Side-chain replacements in a minibinder directed at a Thermoplasmatales nucleotidyl transferase domain

The target is a polymerase nucleotidyl transferase domain-containing protein from unclassified Thermoplasmatales.

Target sequence: MDIFLENDLKRLRYLKNYEKVAESVKAICLKHDSKARVILFGSVLRGNWTGDSDIDLLVILQAPAAKDRITVDVWRKIEAPVEIHFSSEEMFKNWYMKFLDVYSEI

Starting binder: MSERIREIRRLMREVRKRSSDDDLAEIVKALNEIQNEPDPDGGTYYFVSLRNLSDEQKDRVIRLLKEELQ

Structure prediction before any mutation:
């Protein structure tokens, strides 16, 4: 099997199983910030995703210093195509809550 | 999906297999500098939407990741 086709099939499997991927990311986040919140949004939740989509996650941190450690751990441990946005509680309340249409807290 | 985005994703998979955690942390800092997205609580990391990058920014990301793999 062509290596490019094999990688595309892996992406599709992860995109179909996006809730489990999001739970794995949350587990990593909680190791570094026990009060972290993880919010799923974007095309996988709306059901209009394609093979080129990412799993969109908003990670709300109380300890902004955790960002770098979480990023390295996610890159090392999560093979799925995730896109992570970090936010404070204030930024979530003042900005993201106004513009997110469909989202689900993990 | 553009050829640049596919190439970036391929290179990121290769880097995750070969680089140390310290090297990944340095690459994350460099990726954030290339992306230049404003964030009141800090920078955007390598998980930012690649579709929002200009072609010039994507080419810089590709160069960065290729240099890591050499």

Every structure and binding outcome here comes from prediction, and none from measurement.

1. The starting binder is the first template. Ser19→Ile alters a loop residue whose backbone hydrogen-bonds to target Arg76. With this replacement in place, predicted binding stays about level, and the template is unchanged. Isoleucine keeps the bond, which does not involve the binder's side chain.

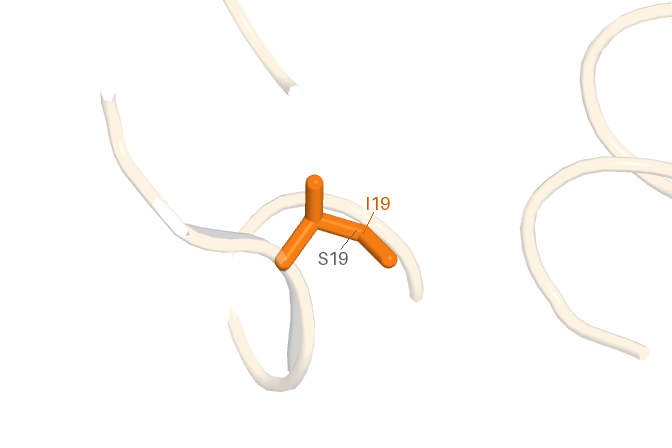
Ser19→Ile, with no target residue near enough to draw; close-ups show old side chains in gray, new ones in orange and target residues in blue. Throughout, dashed lines are the polar contacts of just the one model drawn; the description keeps to bonds found in a majority of the models.

2. Met12→Lys, Asn32→His and Tyr45→Pro come together. Met12 lies against target Trp75, Tyr45 meets target Thr71 and Phe86, and Asn32 has no lasting partner. The replacements boost predicted affinity, and this mutant becomes the template. The pose shifts: Lys12 retains Trp75 and Pro45 disengages, while His32 nestles against target Lys67, Asp68 and Thr71, hydrogen-bonding to the latter two. This polar anchor may outweigh the lost tyrosine, though its effect is not isolated.

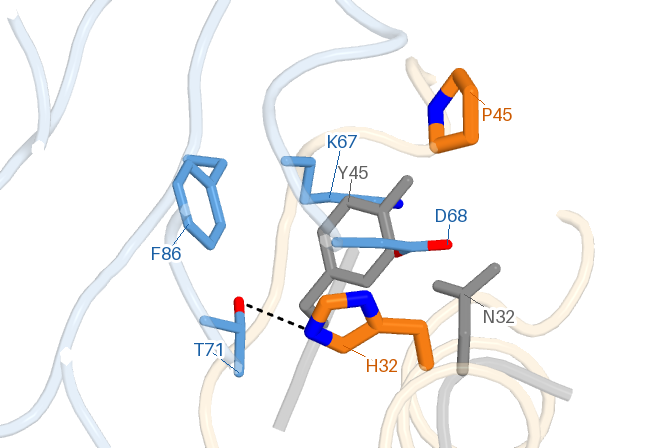
Tyr45→Pro and Asn32→His near target Lys67, Asp68, Thr71 and Phe86, with the old binder laid onto the new pose.

3. Asn36→Lys changes a helix 2 residue that grazes target Lys67. If the binder takes on this replacement, its engagement will likely be preserved; the template stands. Lys36 finds no regular partner, suggesting a peripheral position.

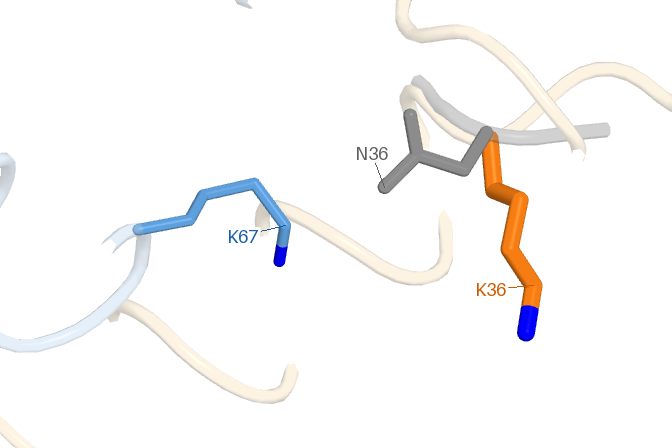
Asn36→Lys beside target Lys67.

4. Leu31→Asp, Phe47→His and Leu65→Ala are combined. Both leucines contact target Trp75, and Phe47 contacts target Tyr96. With these in place, predicted binding falls steeply, and the template is kept. The mutant cannot be placed reliably on the target. Adding a charge and removing hydrophobic bulk around Trp75 could disrupt both that pocket and the binder's core.

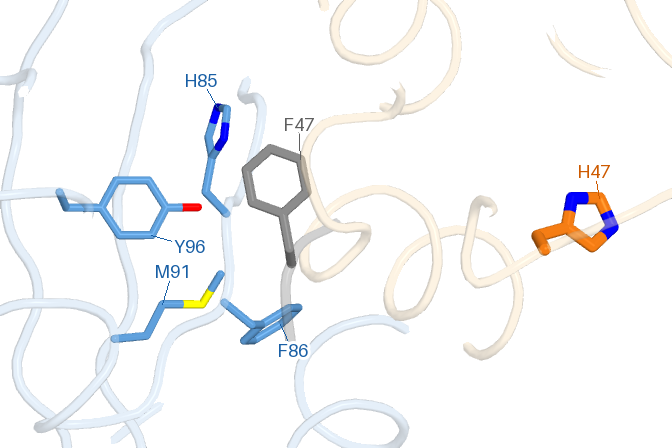
Phe47→His near target His85, Phe86, Met91 and Tyr96, with the mutant laid onto the earlier pose.

5. Ile8→Val shortens a helix 1 residue that makes no consistent target contact. The replacement boosts predicted affinity and enters the template. Val8 makes none either, so the contacts leave the gain unexplained.

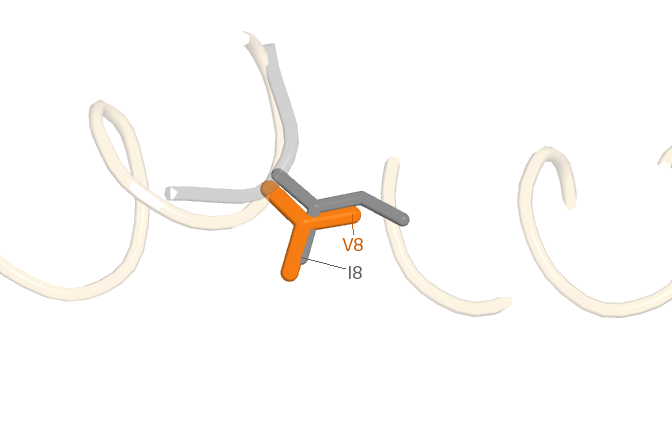
Ile8→Val, with no target residue near enough to draw.

6. Ser19→Val revisits the backbone link to target Arg76. With valine, engagement will likely be impaired, and the template keeps serine. The link survives, but the binder's distant Phe47 and Ser49 lose packing contacts. Since the similar isoleucine was tolerated earlier, local chemistry offers no clear explanation.

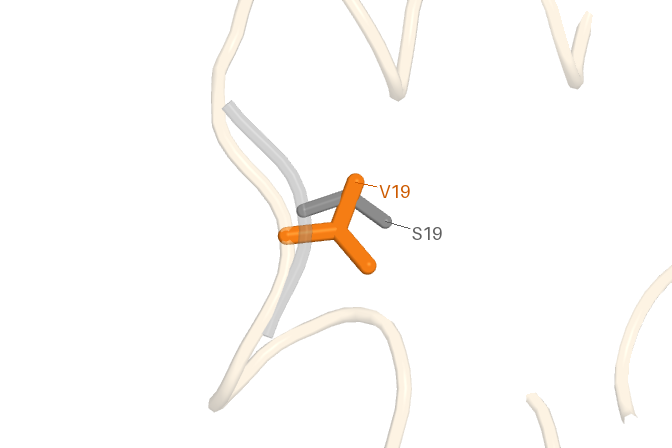
Ser19→Val, with no target residue within drawing range.

7. The replacements are Ala25→Glu, Tyr46→Glu and Ser49→Pro. On the target, Ala25 brushes Val72, Tyr46 rests on Met91, and Ser49 contacts His85 and hydrogen-bonds to Glu83. With all three in place, predicted binding stays roughly level, and none is adopted. Glu25 forms a salt bridge with target Arg69 and Glu46 retains Met91, while Pro49 keeps the packing without the hydrogen bond. Gains and losses may cancel.

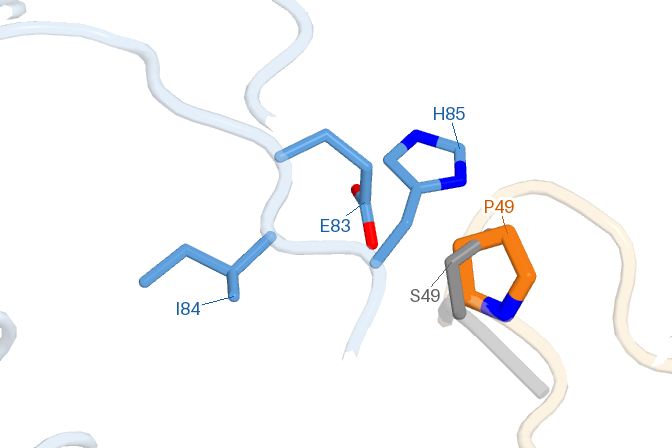
Ser49→Pro against target Glu83, Ile84 and His85.

8. Gln35→Lys and Phe47→Glu accompany Ser49→Pro. Gln35 has no regular partner, Phe47 now lies against target Lys67 and Phe86, and Ser49 meets target Glu83 and His85. The set boosts predicted affinity and gives the next template. Lys35 pairs with Glu83 and Glu47 with Lys67, while Pro49 maintains the packing. Matching these opposite charges plausibly drives the gain, although individual shares are unknown.

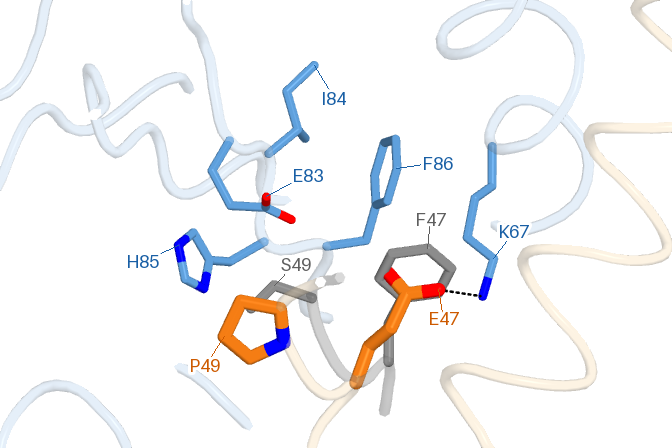
Phe47→Glu and Ser49→Pro beside target Lys67, Glu83, Ile84, His85 and Phe86.

9. This mutant carries Ser20→Asp, Val28→Ser and His32→Trp. Ser20 skims target Arg76, Val28 sits among target Asp68, Thr71, Val72 and Trp75, and His32 bonds to Asp68 and Thr71. If the binder takes these on, engagement will likely be severely impaired; the template remains. All three new residues make only glancing contact. Serine is probably too small and polar for valine's niche, and tryptophan does not reproduce histidine's hydrogen bonds.

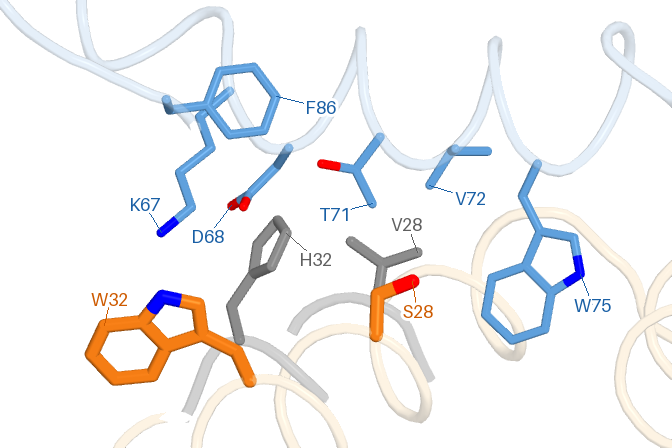
Val28→Ser and His32→Trp facing target Lys67, Asp68, Thr71, Val72, Trp75 and Phe86.

10. Ala25→Glu is joined by Leu31→Ile and Tyr46→His. Ala25 brushes target Val72, Leu31 now lacks a stable target contact, and Tyr46 leans on target Trp95. With these in place, predicted binding rises, and the mutant becomes the template. Glu25 reaches target Val72 and Arg69, forming a salt bridge despite nearby Asp68. His46 spans target Met91 and Trp95, and Ile31 stays unengaged. Glu25 also appeared in the neutral mutant 7, so its companions or the altered template may matter.

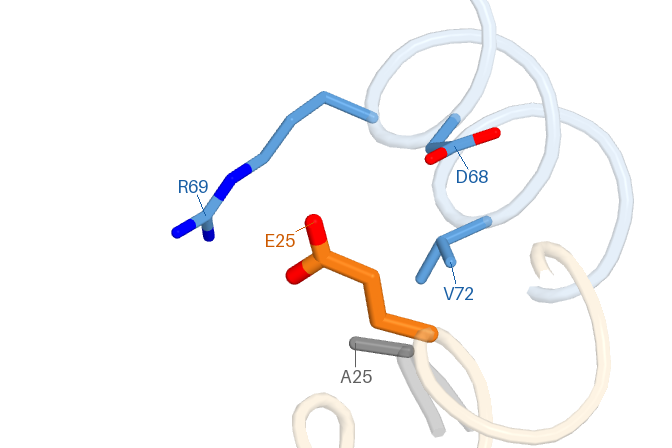
Ala25→Glu near target Asp68, Arg69 and Val72.

11. Arg6→His, Lys12→Phe and Ser19→Glu are introduced. Arg6 pairs with target Asp52, Lys12 packs against target Trp75 and bonds to it through the backbone, and Ser19 links to target Arg76. The replacements sharply compromise predicted affinity and are discarded. Glu19 keeps its link, but His6 loses Asp52, and Phe12 touches Trp75 without the hydrogen bond. Helix 1 probably loosens at both sites.

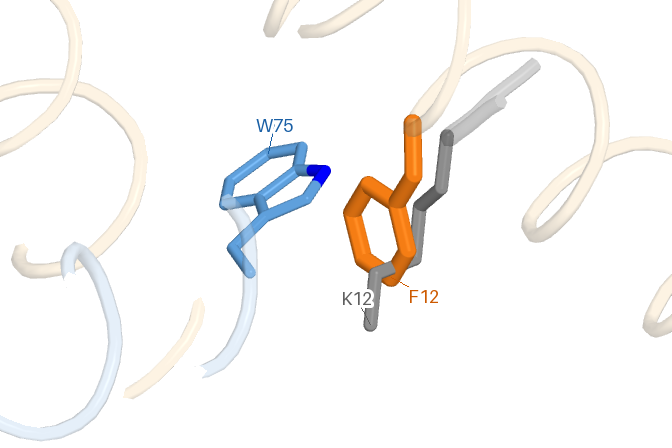
Lys12→Phe against target Trp75.

12. Leu24→Arg, Asn36→His and Glu47→Asp come next. Leu24 contacts target Val72 and Trp75, Asn36 grazes target Lys67, and Glu47 bridges to Lys67 while bonding to the backbone of target Phe86. With these changes, engagement will likely be impaired, so the template stands. Arg24 keeps the packing but brings a like charge near target Arg76, which loses backbone bonds from binder residues 16 and 19. His36 makes no lasting contact. Asp47 retains Phe86 but seems too short to reach Lys67.

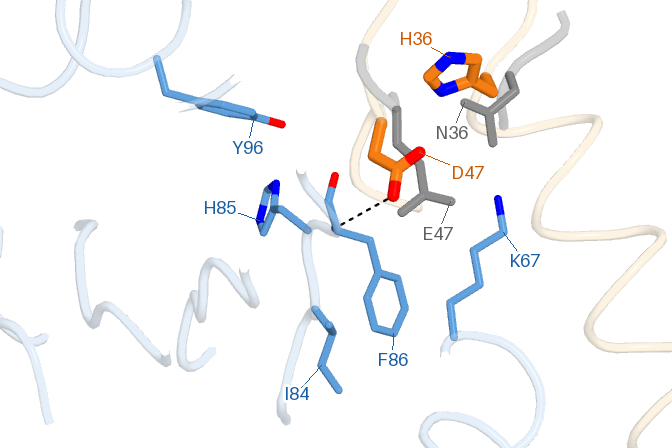
Glu47→Asp and Asn36→His near target Lys67, Ile84, His85, Phe86 and Tyr96.

13. Arg13→Trp, Leu24→Phe and Leu50→Tyr add aromatic rings. On the target, Arg13 skims Asn7, Leu24 contacts Val72 and Trp75, and the Leu50 backbone bonds to Glu83. With them in place, predicted binding falls markedly, and the template is retained. Trp13 reaches target Glu79, Phe24 adds target Arg76, and Tyr50 keeps its bond. However, binder Lys12 loses its bond to Trp75 and Val15 its packing there, suggesting that added bulk distorts the pocket.

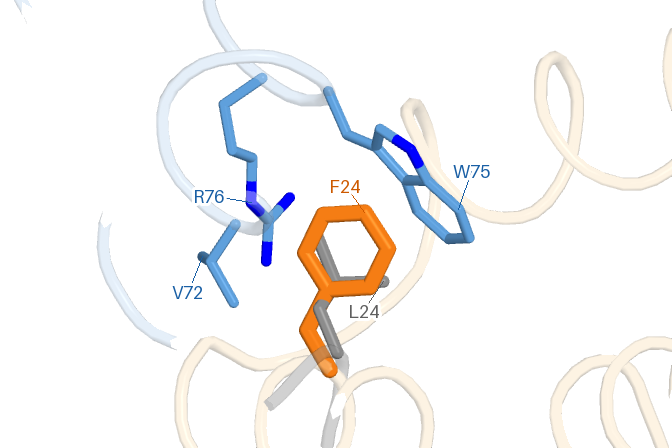
Leu24→Phe among target Val72, Trp75 and Arg76.

14. Lys29→Tyr, His32→Tyr and Leu65→Phe are combined. Lys29 rests on target Asp68, His32 bonds to target Asp68 and Thr71, and Leu65 touches target Trp75. The replacements greatly compromise predicted affinity and are set aside. Tyr29 only brushes Asp68, and Tyr32 keeps Thr71 and reaches target Phe86 but abandons Asp68. Phe65 still meets Trp75, yet the Lys12 bond and Val15 packing disappear again. Both a weaker hold on Asp68 and crowding at Trp75 may contribute.

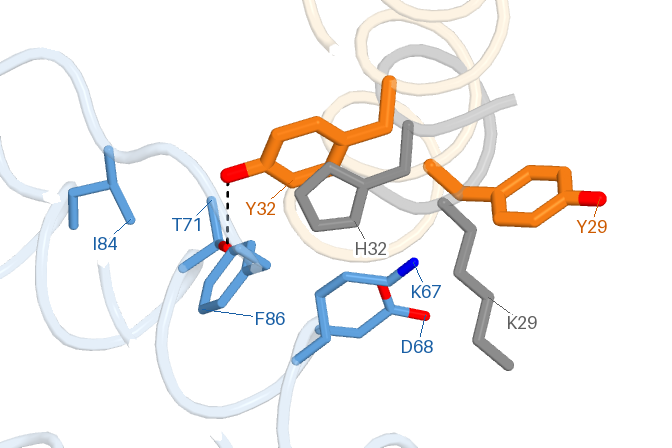
His32→Tyr and Lys29→Tyr near target Lys67, Asp68, Thr71, Ile84 and Phe86.

15. Lys35→Gly alters the salt-bridge partner of target Glu83. If the binder takes on glycine, engagement will likely be strongly impaired; the template keeps lysine. The bridge vanishes, and the binder's loop loses contacts with target Met91 and Trp95. This single replacement suggests that Lys35 matters, though glycine may also destabilize helix 2.

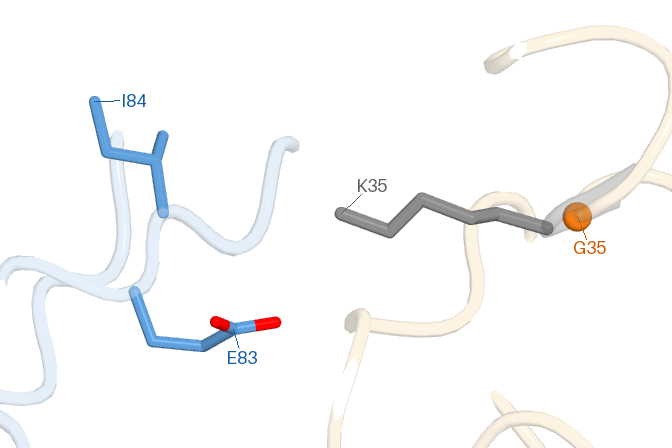
Lys35→Gly beside target Glu83 and Ile84.

16. This mutant has His32→Arg, Lys35→Gln and Thr44→Val. On the target, His32 engages Lys67, Asp68 and Thr71, Lys35 pairs with Glu83, and Thr44 touches Met91 and Trp95. With these in place, predicted binding falls, and the template is unchanged. Gln35 and Val44 lose their partners. Arg32 bridges to Asp68 and bonds to Thr71, but its charge approaches Lys67, which separates from binder Glu47. The new bridge apparently cannot offset these losses.

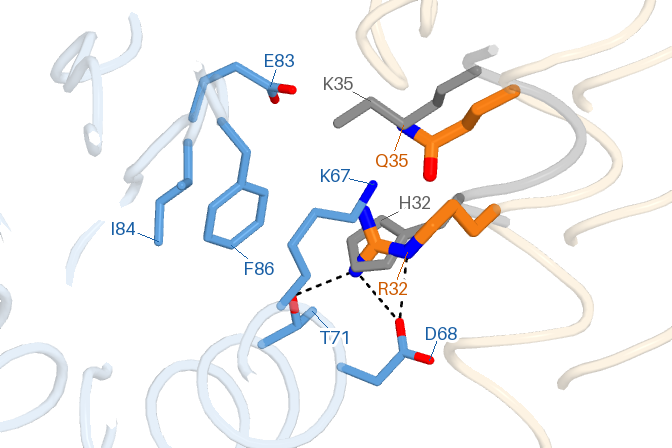
His32→Arg and Lys35→Gln near target Lys67, Asp68, Thr71, Glu83, Ile84 and Phe86.

17. Arg13→Thr, Arg16→Glu and Glu25→Tyr are introduced. Arg13 skims target Asn7, Arg16 lies against target Trp75 and Arg76, and Glu25 pairs with target Arg69. The replacements largely spare predicted affinity but are not adopted. Thr13 disengages, Glu16 bridges to Arg76, and Tyr25 covers target Asp68, Arg69 and Val72. These gains may balance the lost Arg69 bridge and the loss of Trp75 contacts from binder residues 12, 15 and 16.

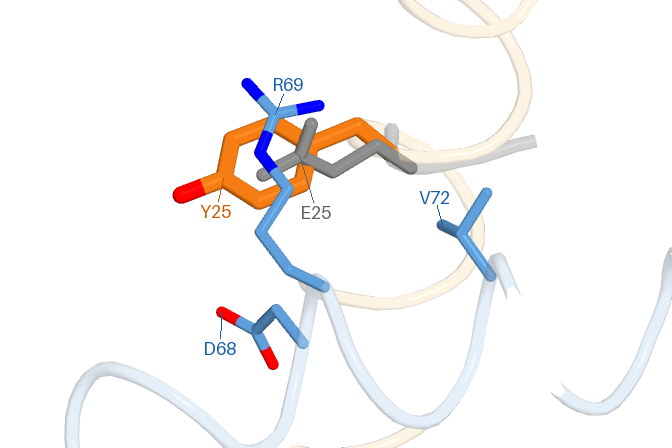
Glu25→Tyr over target Asp68, Arg69 and Val72.

The best design is mutant 10, which accumulates the replacements of mutants 2, 5, 8 and 10. It is predicted to bind far better than the starting binder, with a confidently modelled interface.

Final binder: MSERIREVRRLKREVRKRSSDDDLEEIVKAIHEIKNEPDPDGGTPHEVPLRNLSDEQKDRVIRLLKEELQ

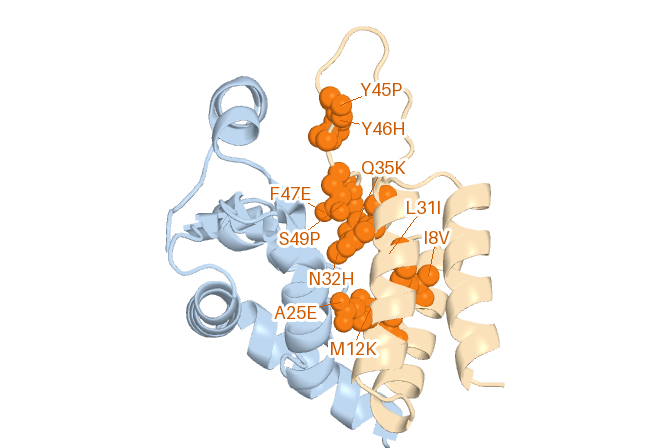
The final complex, with the target in pale blue, the binder in pale orange and side chains that differ from the start as orange spheres.

The predictions favor a binder that surrounds target Trp75 with aliphatic groups from Val15, Leu24, Ile27, Val28, Leu65 and the stems of Lys12 and Arg16, while backbone bonds hold target Arg76. They favor histidine at binder position 32 for target Asp68 and Thr71, lysine at 35 for target Glu83, and glutamate at 47 for target Lys67. Binder Arg6, Arg9 and Arg51 complement the target's acidic Asp52, Asp54 and Asp56, and Thr44 and His46 cover target Met91 and Trp95. Position 25 appears to accept either glutamate or tyrosine near target Arg69.

The predictions disfavor new aromatic bulk or reduced hydrophobic packing around Trp75, larger residues at position 32, loss of Lys35, a shorter acid at 47 and a positive charge at 24. Most of these cautions rest on combined replacements and remain inferences.